The binder covers a patch of helices on its target, a DUF3253 domain-containing protein from Chloroflexota, along with the neighbouring C-terminal tail. This surface mixes hydrophobic side chains with acidic ones.

Target sequence: MPKPRKIRISDEAVFETILQLCAASWPDETVRPEDIAMTLYEPEWQALTKRIRLAVKQLAEAGHVQILRKGKPVSPDDFKGVYRVQLSDSFWHDTSDELITPAE

Starting nanobody: EVKLVESGGGLVQPGGSLRLSCAASGFSINIYTVGWYRQTPGKQRDLVADINGGGNARYGDSVKGRFTISRDNTKNTVYLQMNSLKPEDTAVYYCAARLGKLFDNAYWGQGTQVTVSS

Co-folded model of the target and the binder:
Amino acid sequence: MPKPRKIRISDEAVFETILQLCAASWPDETVRPEDIAMTLYEPEWQALTKRIRLAVKQLAEAGHVQILRKGKPVSPDDFKGVYRVQLSDSFWHDTSDELITPAE
Amino acid sequence: EVKLVESGGGLVQPGGSLRLSCAASGFSINIYTVGWYRQTPGKQRDLVADINGGGNARYGDSVKGRFTISRDNTKNTVYLQMNSLKPEDTAVYYCAARLGKLFDNAYWGQGTQVTVSS
């Protein structure tokens, strides 16, 4: 029996929210993971912290964002503690998939 | 609700021009690569042109020099200016928005018919 009132947050929604927030603040400001979490699910945003960290790592590995600690870029393989997120300089110029027909 | 709506299609004589619009609602296109695709009956959808969030455009070989894609993020809209139209350009034209290789799905519009005929 379905319970349709529960809002599900897809991985795509998490990725999109990270990128939109970073784009809104680029290039002058960085984005806190708390801001991402609150945008996605304000009532209990703390529950999203681990999921957002994993999504940030994936986006950084793909070259879309960089992870900053105390204003310095850090490796997506090792970023414990407080961090911020910013679009990478190359995000706007990545055209490698431009000629691929998207799936329906 | 996320939606892409194409407009501007119609019937035009060879050598004529049309301008297609793809208006997005429910999301901002600013980070998306937005493309135009066309399809004739019995064939797969072919890429006509796309433009990434940074404004870099690419074109299919058959339309280079005749078609121009542009984006206006303040209007959340992408345009395809089609000049020097040929009967071979007859197709349903679809708009699609995608973010990149991490995102295997795209948002699609409903399509708009372009017919180039005497």

All structures are computed rather than measured, and each effect on binding is a prediction drawn from the modelled interface. Numbering runs sequentially along each chain, without an antibody scheme. Each design is made from and compared with the best so far, called the reference, which at first is the starting nanobody.

Q: Suppose the binder carries asparagine 105 to tyrosine. Is it predicted to bind more poorly?

A: No, about as well, so the reference stays. In CDR3, the third binding loop, Asn105 hydrogen-bonds to target Glu12, whereas tyrosine rests against that residue. Trading a polar bond for packing brings no clear advantage.

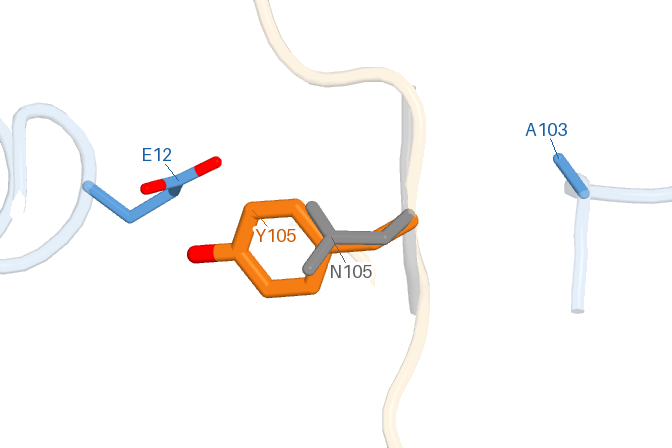
Asparagine 105 to tyrosine near target Glu12 and Ala103, with the old side chain gray, the new one orange and target residues blue. Only one of the repeated predictions is pictured each time, with dashes for its possible hydrogen bonds; the text counts only contacts that most of the models share.

Q: Is the isoleucine 31 to valine design expected to keep, gain or lose binding?

A: It is likely to keep it, and the edit is not carried forward. Both side chains at this CDR1 position sit against target Leu19, Gln20 and Phe91. Valine is smaller but similarly branched and hydrophobic, which probably lets it stand in.

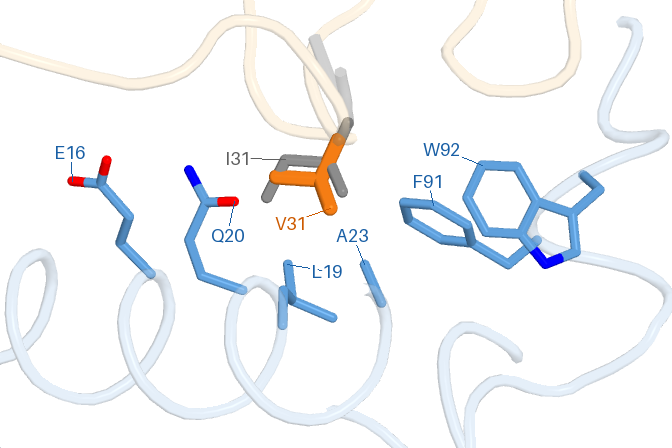
Isoleucine 31 to valine, with target Leu19, Gln20 and Phe91.

Q: Where does phenylalanine 27 to isoleucine, together with serine 28 to isoleucine, stand in predicted binding?

A: Level with the reference, which stays. In CDR1, position 27 remains peripheral, while Ile28 adds packing on target Gln20 and Ala24 as the pose shifts. Its hydrogen bond to Gln20 comes from the backbone and survives the side-chain swap.

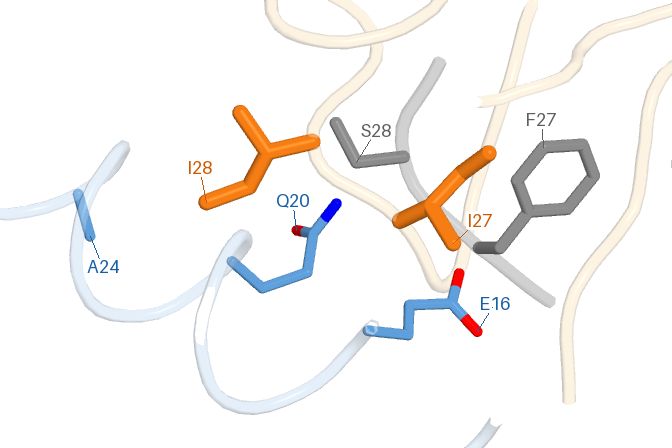
Phenylalanine 27 and serine 28 to isoleucine, with target Glu16, Gln20 and Ala24.

Q: Suppose lysine 101 to glutamate is present. Does predicted binding suffer?

A: No, it is about the same, and the reference stays. Lys101 in CDR3 has no consistent partner, while glutamate hydrogen-bonds to target Ser96. Binder Leu102 and Phe103 lose some contact with the target's helices, which may offset that gain.

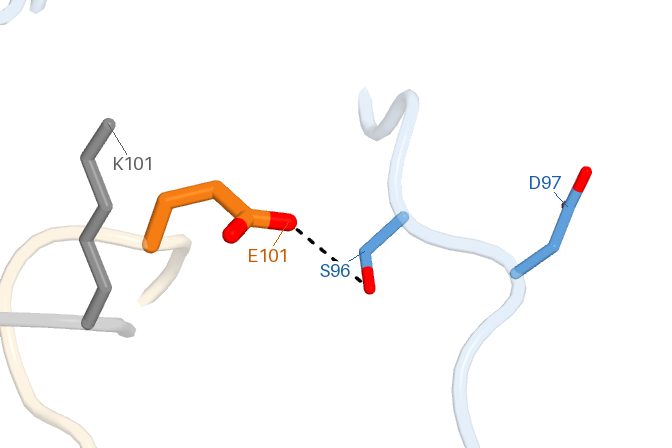
Lysine 101 to glutamate, with target Ser96 and Asp97.

Q: Should arginine 98 to asparagine, combined with lysine 101 to asparagine, keep, gain or lose binding?

A: This design is likely to lose binding. Arg98 in CDR3 lies against target Pro102 in the reference, but the edited binder cannot be placed reliably. This pair alone cannot show which edit is responsible.

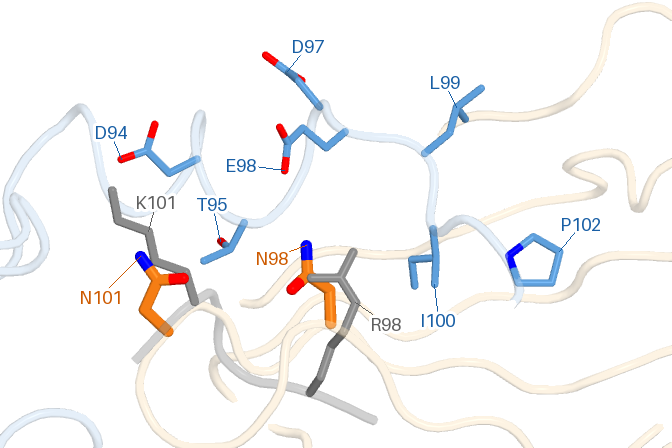
Arginine 98 and lysine 101 to asparagine, with target Asp97, Glu98 and Pro102.

Q: Where does tyrosine 32 to threonine fall in predicted binding?

A: Behind the reference. Tyr32 in CDR1 hydrogen-bonds to target Glu16, and with threonine no dependable pose emerges. Threonine also has a hydroxyl, but probably holds it too close to the backbone to reach.

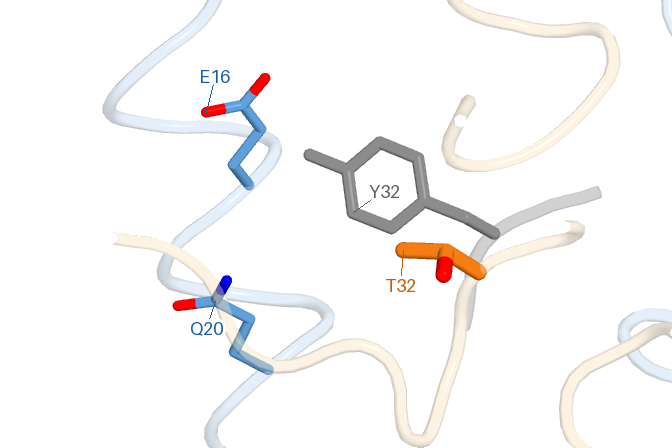
Tyrosine 32 to threonine, with target Glu16 and Gln20.

Q: Suppose the edit is tyrosine 32 to asparagine. Is a poorer binder expected?

A: Yes, a poorer one, again with an uncertain pose. Asparagine could in principle donate a hydrogen bond to target Glu16, so the result suggests that tyrosine's length or ring matters as well as its polarity.

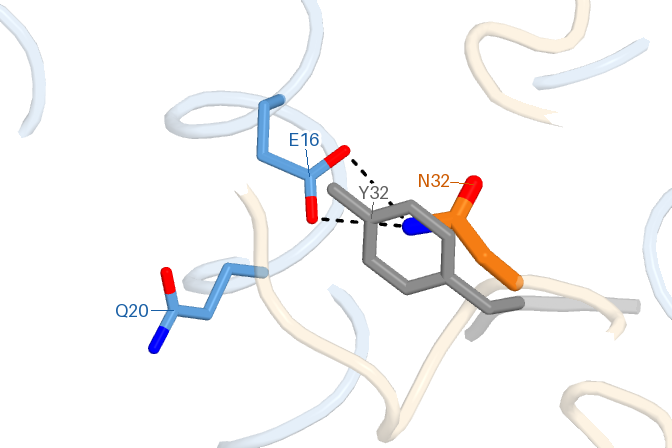
Tyrosine 32 to asparagine, with target Glu16 and Gln20.

Q: Is arginine 98 to asparagine alone expected to keep, gain or lose binding?

A: It is likely to lose binding. With the side chain that meets target Pro102 shortened, the binder has no trustworthy placement, so this edit could explain the earlier pair. Arginine's reach and positive charge plausibly suit the acidic tail.

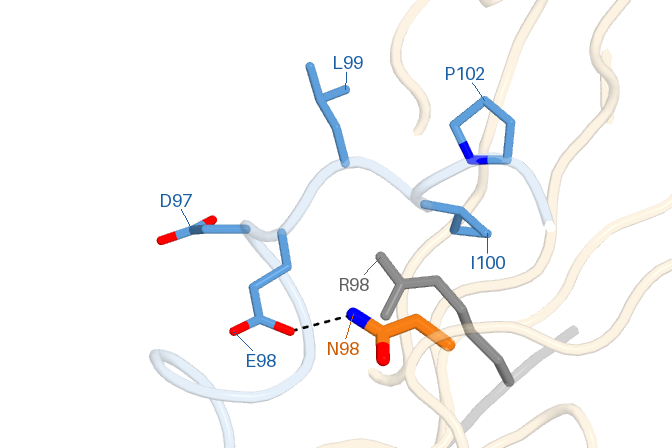
Arginine 98 to asparagine, with target Asp97, Glu98 and Pro102.

Q: How does glycine 100 to proline, with lysine 101 to isoleucine, compare in predicted binding?

A: It comes out ahead and becomes the reference. Gly100 only grazes target Asp97, whereas in the shifted pose Pro100 meets target His64 and Phe91. Ile101 replaces an unengaged lysine and nestles against target Phe15, Gln58 and Leu59. Covering hydrophobic surface probably helps, though the credit cannot be divided between these CDR3 edits.

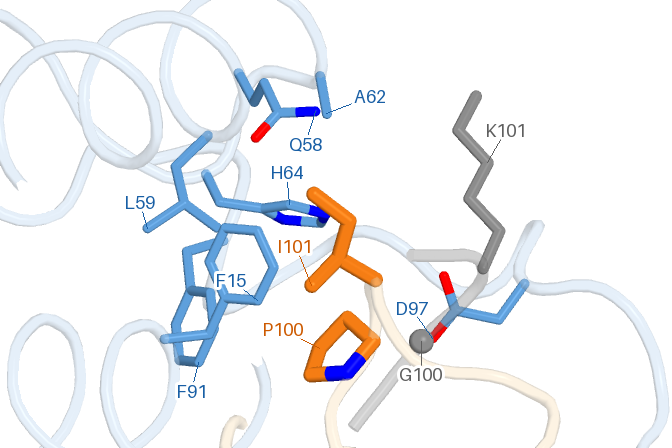
Glycine 100 to proline and lysine 101 to isoleucine, with target Phe15, Leu59, His64 and Phe91.

Q: Suppose isoleucine 31 to tyrosine and arginine 98 to methionine are both present. Is predicted binding poorer?

A: Yes, far poorer, with no reliable pose. In this reference, binder Arg98 forms a salt bridge with target Asp97 and a hydrogen bond to the backbone of target Glu98. Methionine can replace neither, and tyrosine may crowd the site Ile31 fills. Either edit could be responsible.

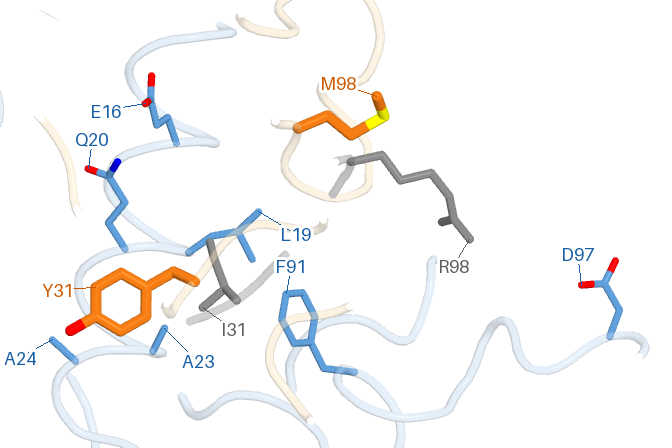
Isoleucine 31 to tyrosine and arginine 98 to methionine, with target Leu19, Phe91 and Asp97.

Q: Should isoleucine 31 to histidine keep, gain or lose binding?

A: A large loss is predicted. Ile31 fits against target Leu19, Gln20 and Phe91, while the histidine design finds no convincing placement. A flat, polar ring seems ill suited to this largely hydrophobic spot.

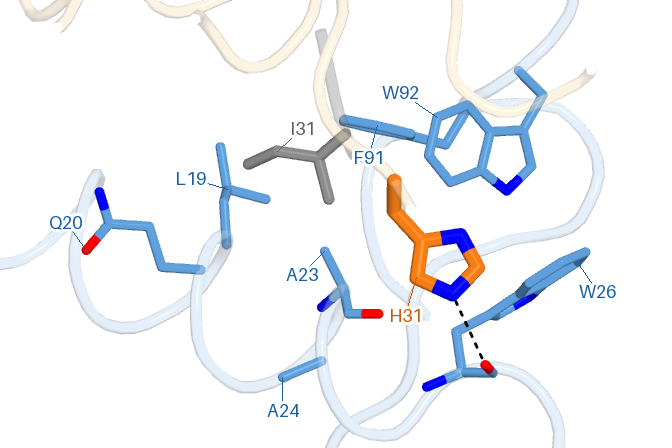
Isoleucine 31 to histidine, with target Leu19, Gln20 and Phe91.

Q: Where does glycine 54 to serine stand in predicted binding?

A: Behind the reference. In CDR2, glycine skims target Trp92, and serine adds only a light touch on target Asp94. The pose shifts, however: binder Asn56 loses its bond to the Trp92 backbone, and binder Pro100 leaves target His64 and Phe91. The loop may need glycine's small size or flexibility.

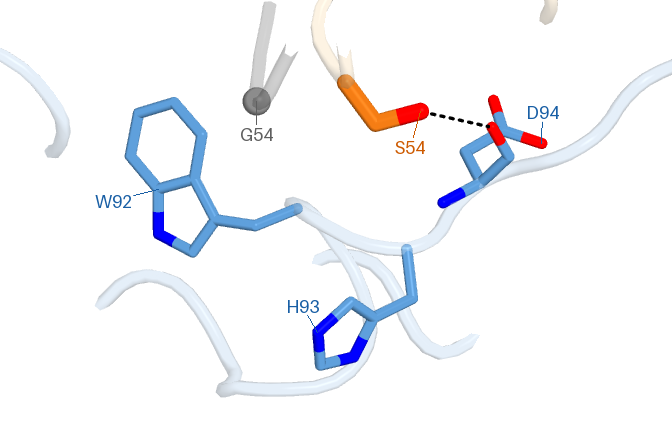
Glycine 54 to serine, with target Trp92, His93 and Asp94.

Q: Suppose the binder carries glycine 53 to proline. Is it expected to bind more poorly?

A: No, better, and this becomes the reference. Gly53 in CDR2 hardly reaches target Trp92, while proline lies against both target Phe91 and Trp92. Its nonpolar ring suits aromatic neighbours, apparently outweighing the hydrogen bond that binder Asn56 loses as the pose shifts.

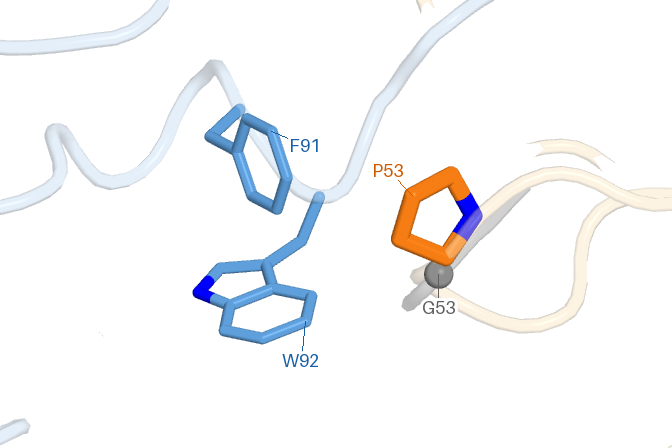
Glycine 53 to proline, with target Phe91 and Trp92.

Q: With Pro53 in the binder, is isoleucine 31 to histidine expected to keep, gain or lose binding?

A: It is again likely to lose a great deal. Ile31 now touches target Glu16 as well as Leu19, Gln20 and Phe91, and histidine leaves the pose unresolved. The added CDR2 packing evidently does not compensate.

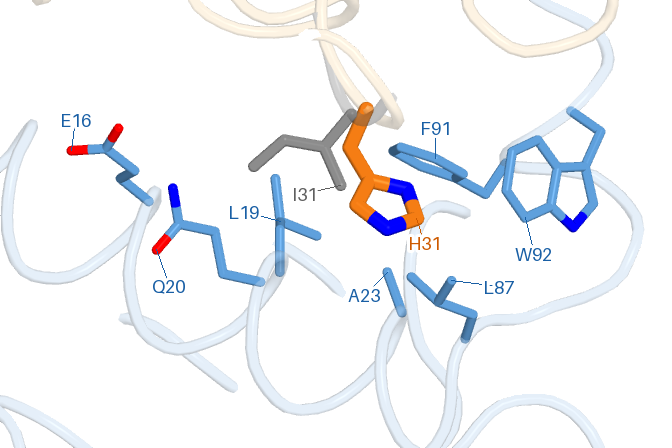
Isoleucine 31 to histidine, laid onto the reference pose, with target Glu16, Leu19, Gln20 and Phe91.

Q: Where does isoleucine 101 to glycine fall in predicted binding?

A: Behind the reference. Ile101 spans target Phe15, Gln58, Leu59, Ala62 and His64, while glycine merely brushes His64 in a shifted pose. This supports a role for isoleucine's hydrophobic bulk, although glycine may also loosen the loop.

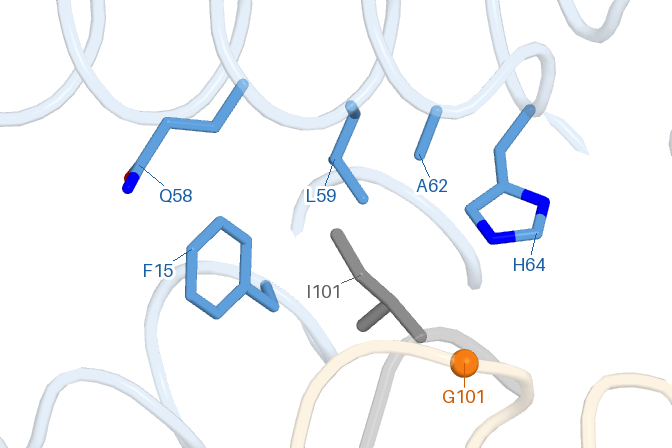
Isoleucine 101 to glycine, with target Phe15, Leu59 and His64.

Q: Suppose arginine 58 to lysine and tyrosine 107 to lysine come together. Does predicted binding suffer?

A: No, it improves, and both edits enter the reference. In CDR3, Tyr107 scarcely meets target Glu16, whereas Lys107 forms a salt bridge with target Glu12. In CDR2, Lys58 touches target Ser96 more lightly than arginine does. The pose shifts, and binder Asn30 and Asn52 gain hydrogen bonds. The new charge pair is a plausible cause, but neither edit is tested alone.

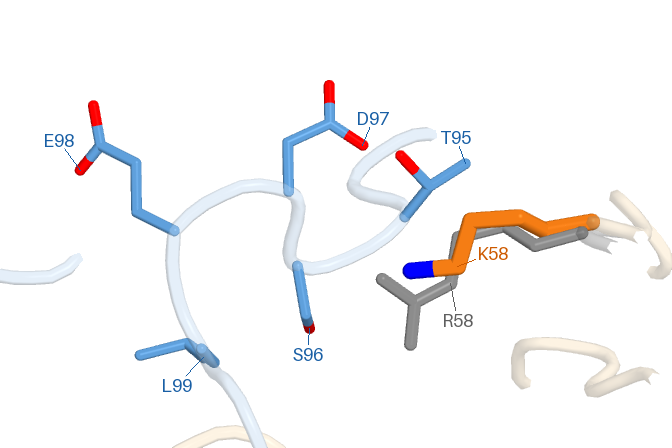
Arginine 58 to lysine, with target Thr95, Ser96 and Asp97.

Q: Should glycine 54 to serine, paired with proline 100 to leucine, keep, gain or lose binding?

A: A large loss is predicted. Ser54 gains packing and a hydrogen bond to the backbone of target Asp94, but Leu100 keeps only target His64, giving up Leu19 and Phe91. Binder Asn30, Asn52 and Pro53 also lose contacts. Serine is unfavourable alone in an earlier design, so leucine's share is unclear.

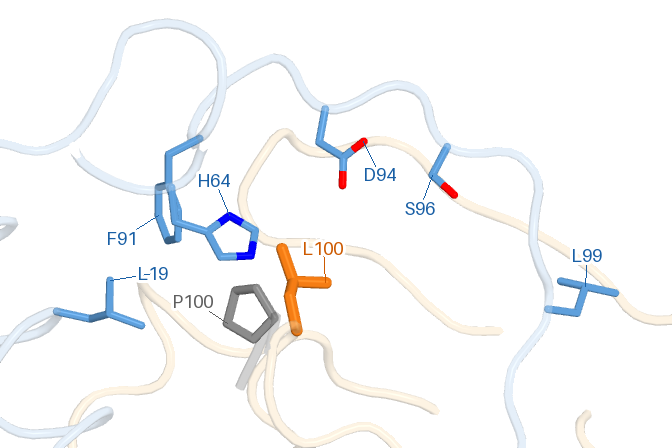
Proline 100 to leucine, with target Leu19, His64 and Phe91.

Q: Where does isoleucine 31 to proline stand in predicted binding?

A: Far behind the reference. Proline still meets target Leu19, Gln20 and Phe91, exchanging Glu16 for Ala23, so its own contacts hardly explain so large a drop. The pose shifts, binder Asn30 and Asn56 lose hydrogen bonds, and binder Tyr37 leaves target Thr101, although binder Lys107 gains a salt bridge with target Glu16. Proline's constrained backbone may distort CDR1.

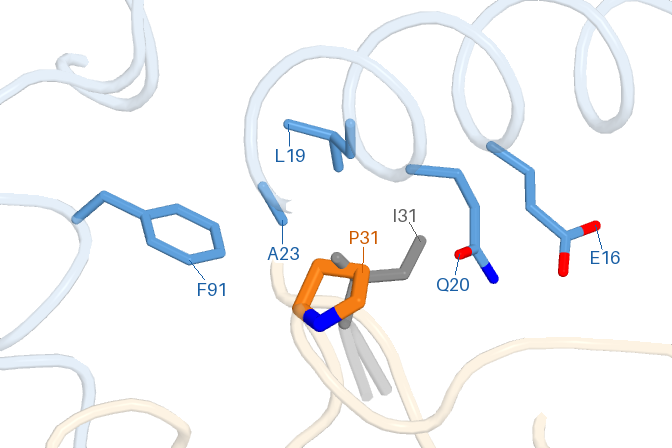
Isoleucine 31 to proline, with target Glu16, Leu19, Gln20, Ala23 and Phe91.

Q: Suppose the binder carries proline 100 to aspartate. Is it predicted to bind more poorly?

A: No, better, and it replaces the reference. Aspartate gives up proline's packing on target Leu19, His64 and Phe91 and only grazes His64, so the local contacts do not explain the gain. Changes elsewhere may contribute: binder Arg45 and Lys58 form salt bridges with target Glu104 and Asp94 respectively, and binder Leu47 meets target Leu99.

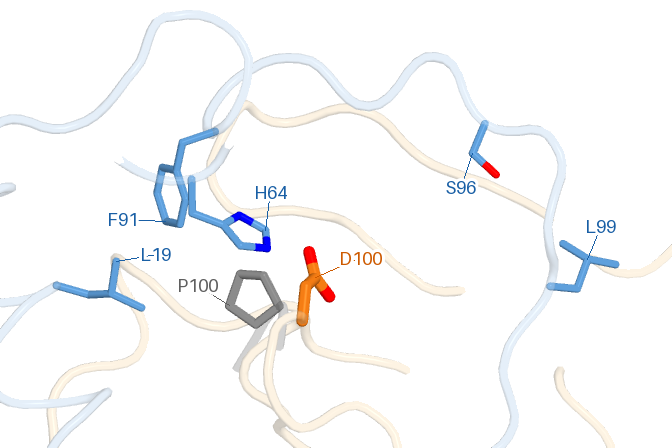
Proline 100 to aspartate, with target Leu19, His64 and Phe91.

This last design is the best of the series and is predicted to bind far better than the starting nanobody, with a confidently modelled interface. It differs from the start by glycine 53 to proline, arginine 58 to lysine, glycine 100 to aspartate, lysine 101 to isoleucine and tyrosine 107 to lysine.

Final nanobody: EVKLVESGGGLVQPGGSLRLSCAASGFSINIYTVGWYRQTPGKQRDLVADINPGGNAKYGDSVKGRFTISRDNTKNTVYLQMNSLKPEDTAVYYCAARLDILFDNAKWGQGTQVTVSS

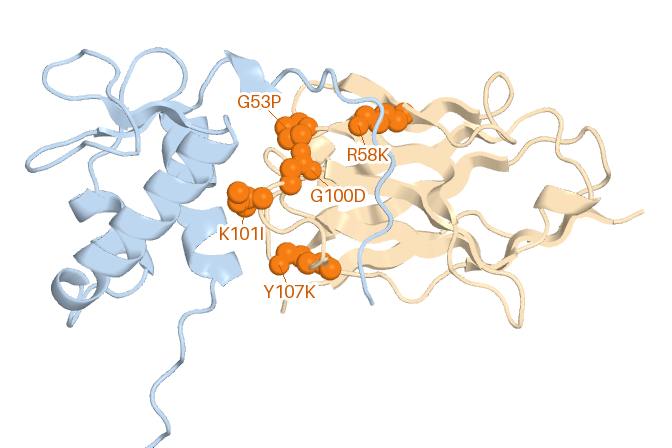
The whole final complex, with the target pale blue, the binder pale orange and the side chains that differ from the start as orange spheres.

Against this target, the predictions favour compact nonpolar side chains on the hydrophobic surface. Binder position 31 suits isoleucine or valine against target Leu19 and Phe91, position 101 suits isoleucine against target Phe15 and Leu59, and position 53 suits proline against target Phe91 and Trp92.

Around that core, they favour long polar or positive side chains facing the target's acids: binder Tyr32 reaching target Glu12 and Glu16, binder Arg98 along the tail, and binder Lys58 and Lys107, tested only together, pairing with target Asp94 and Glu12. Aspartate is preferred to proline at binder position 100, for reasons that remain uncertain.

The predictions argue against histidine or proline at binder position 31, short polar residues at 32 or 98, serine in place of Gly54, and glycine at 101. Tyrosine at 31, methionine at 98 and leucine at 100 also warrant caution, although each appears only alongside a second edit.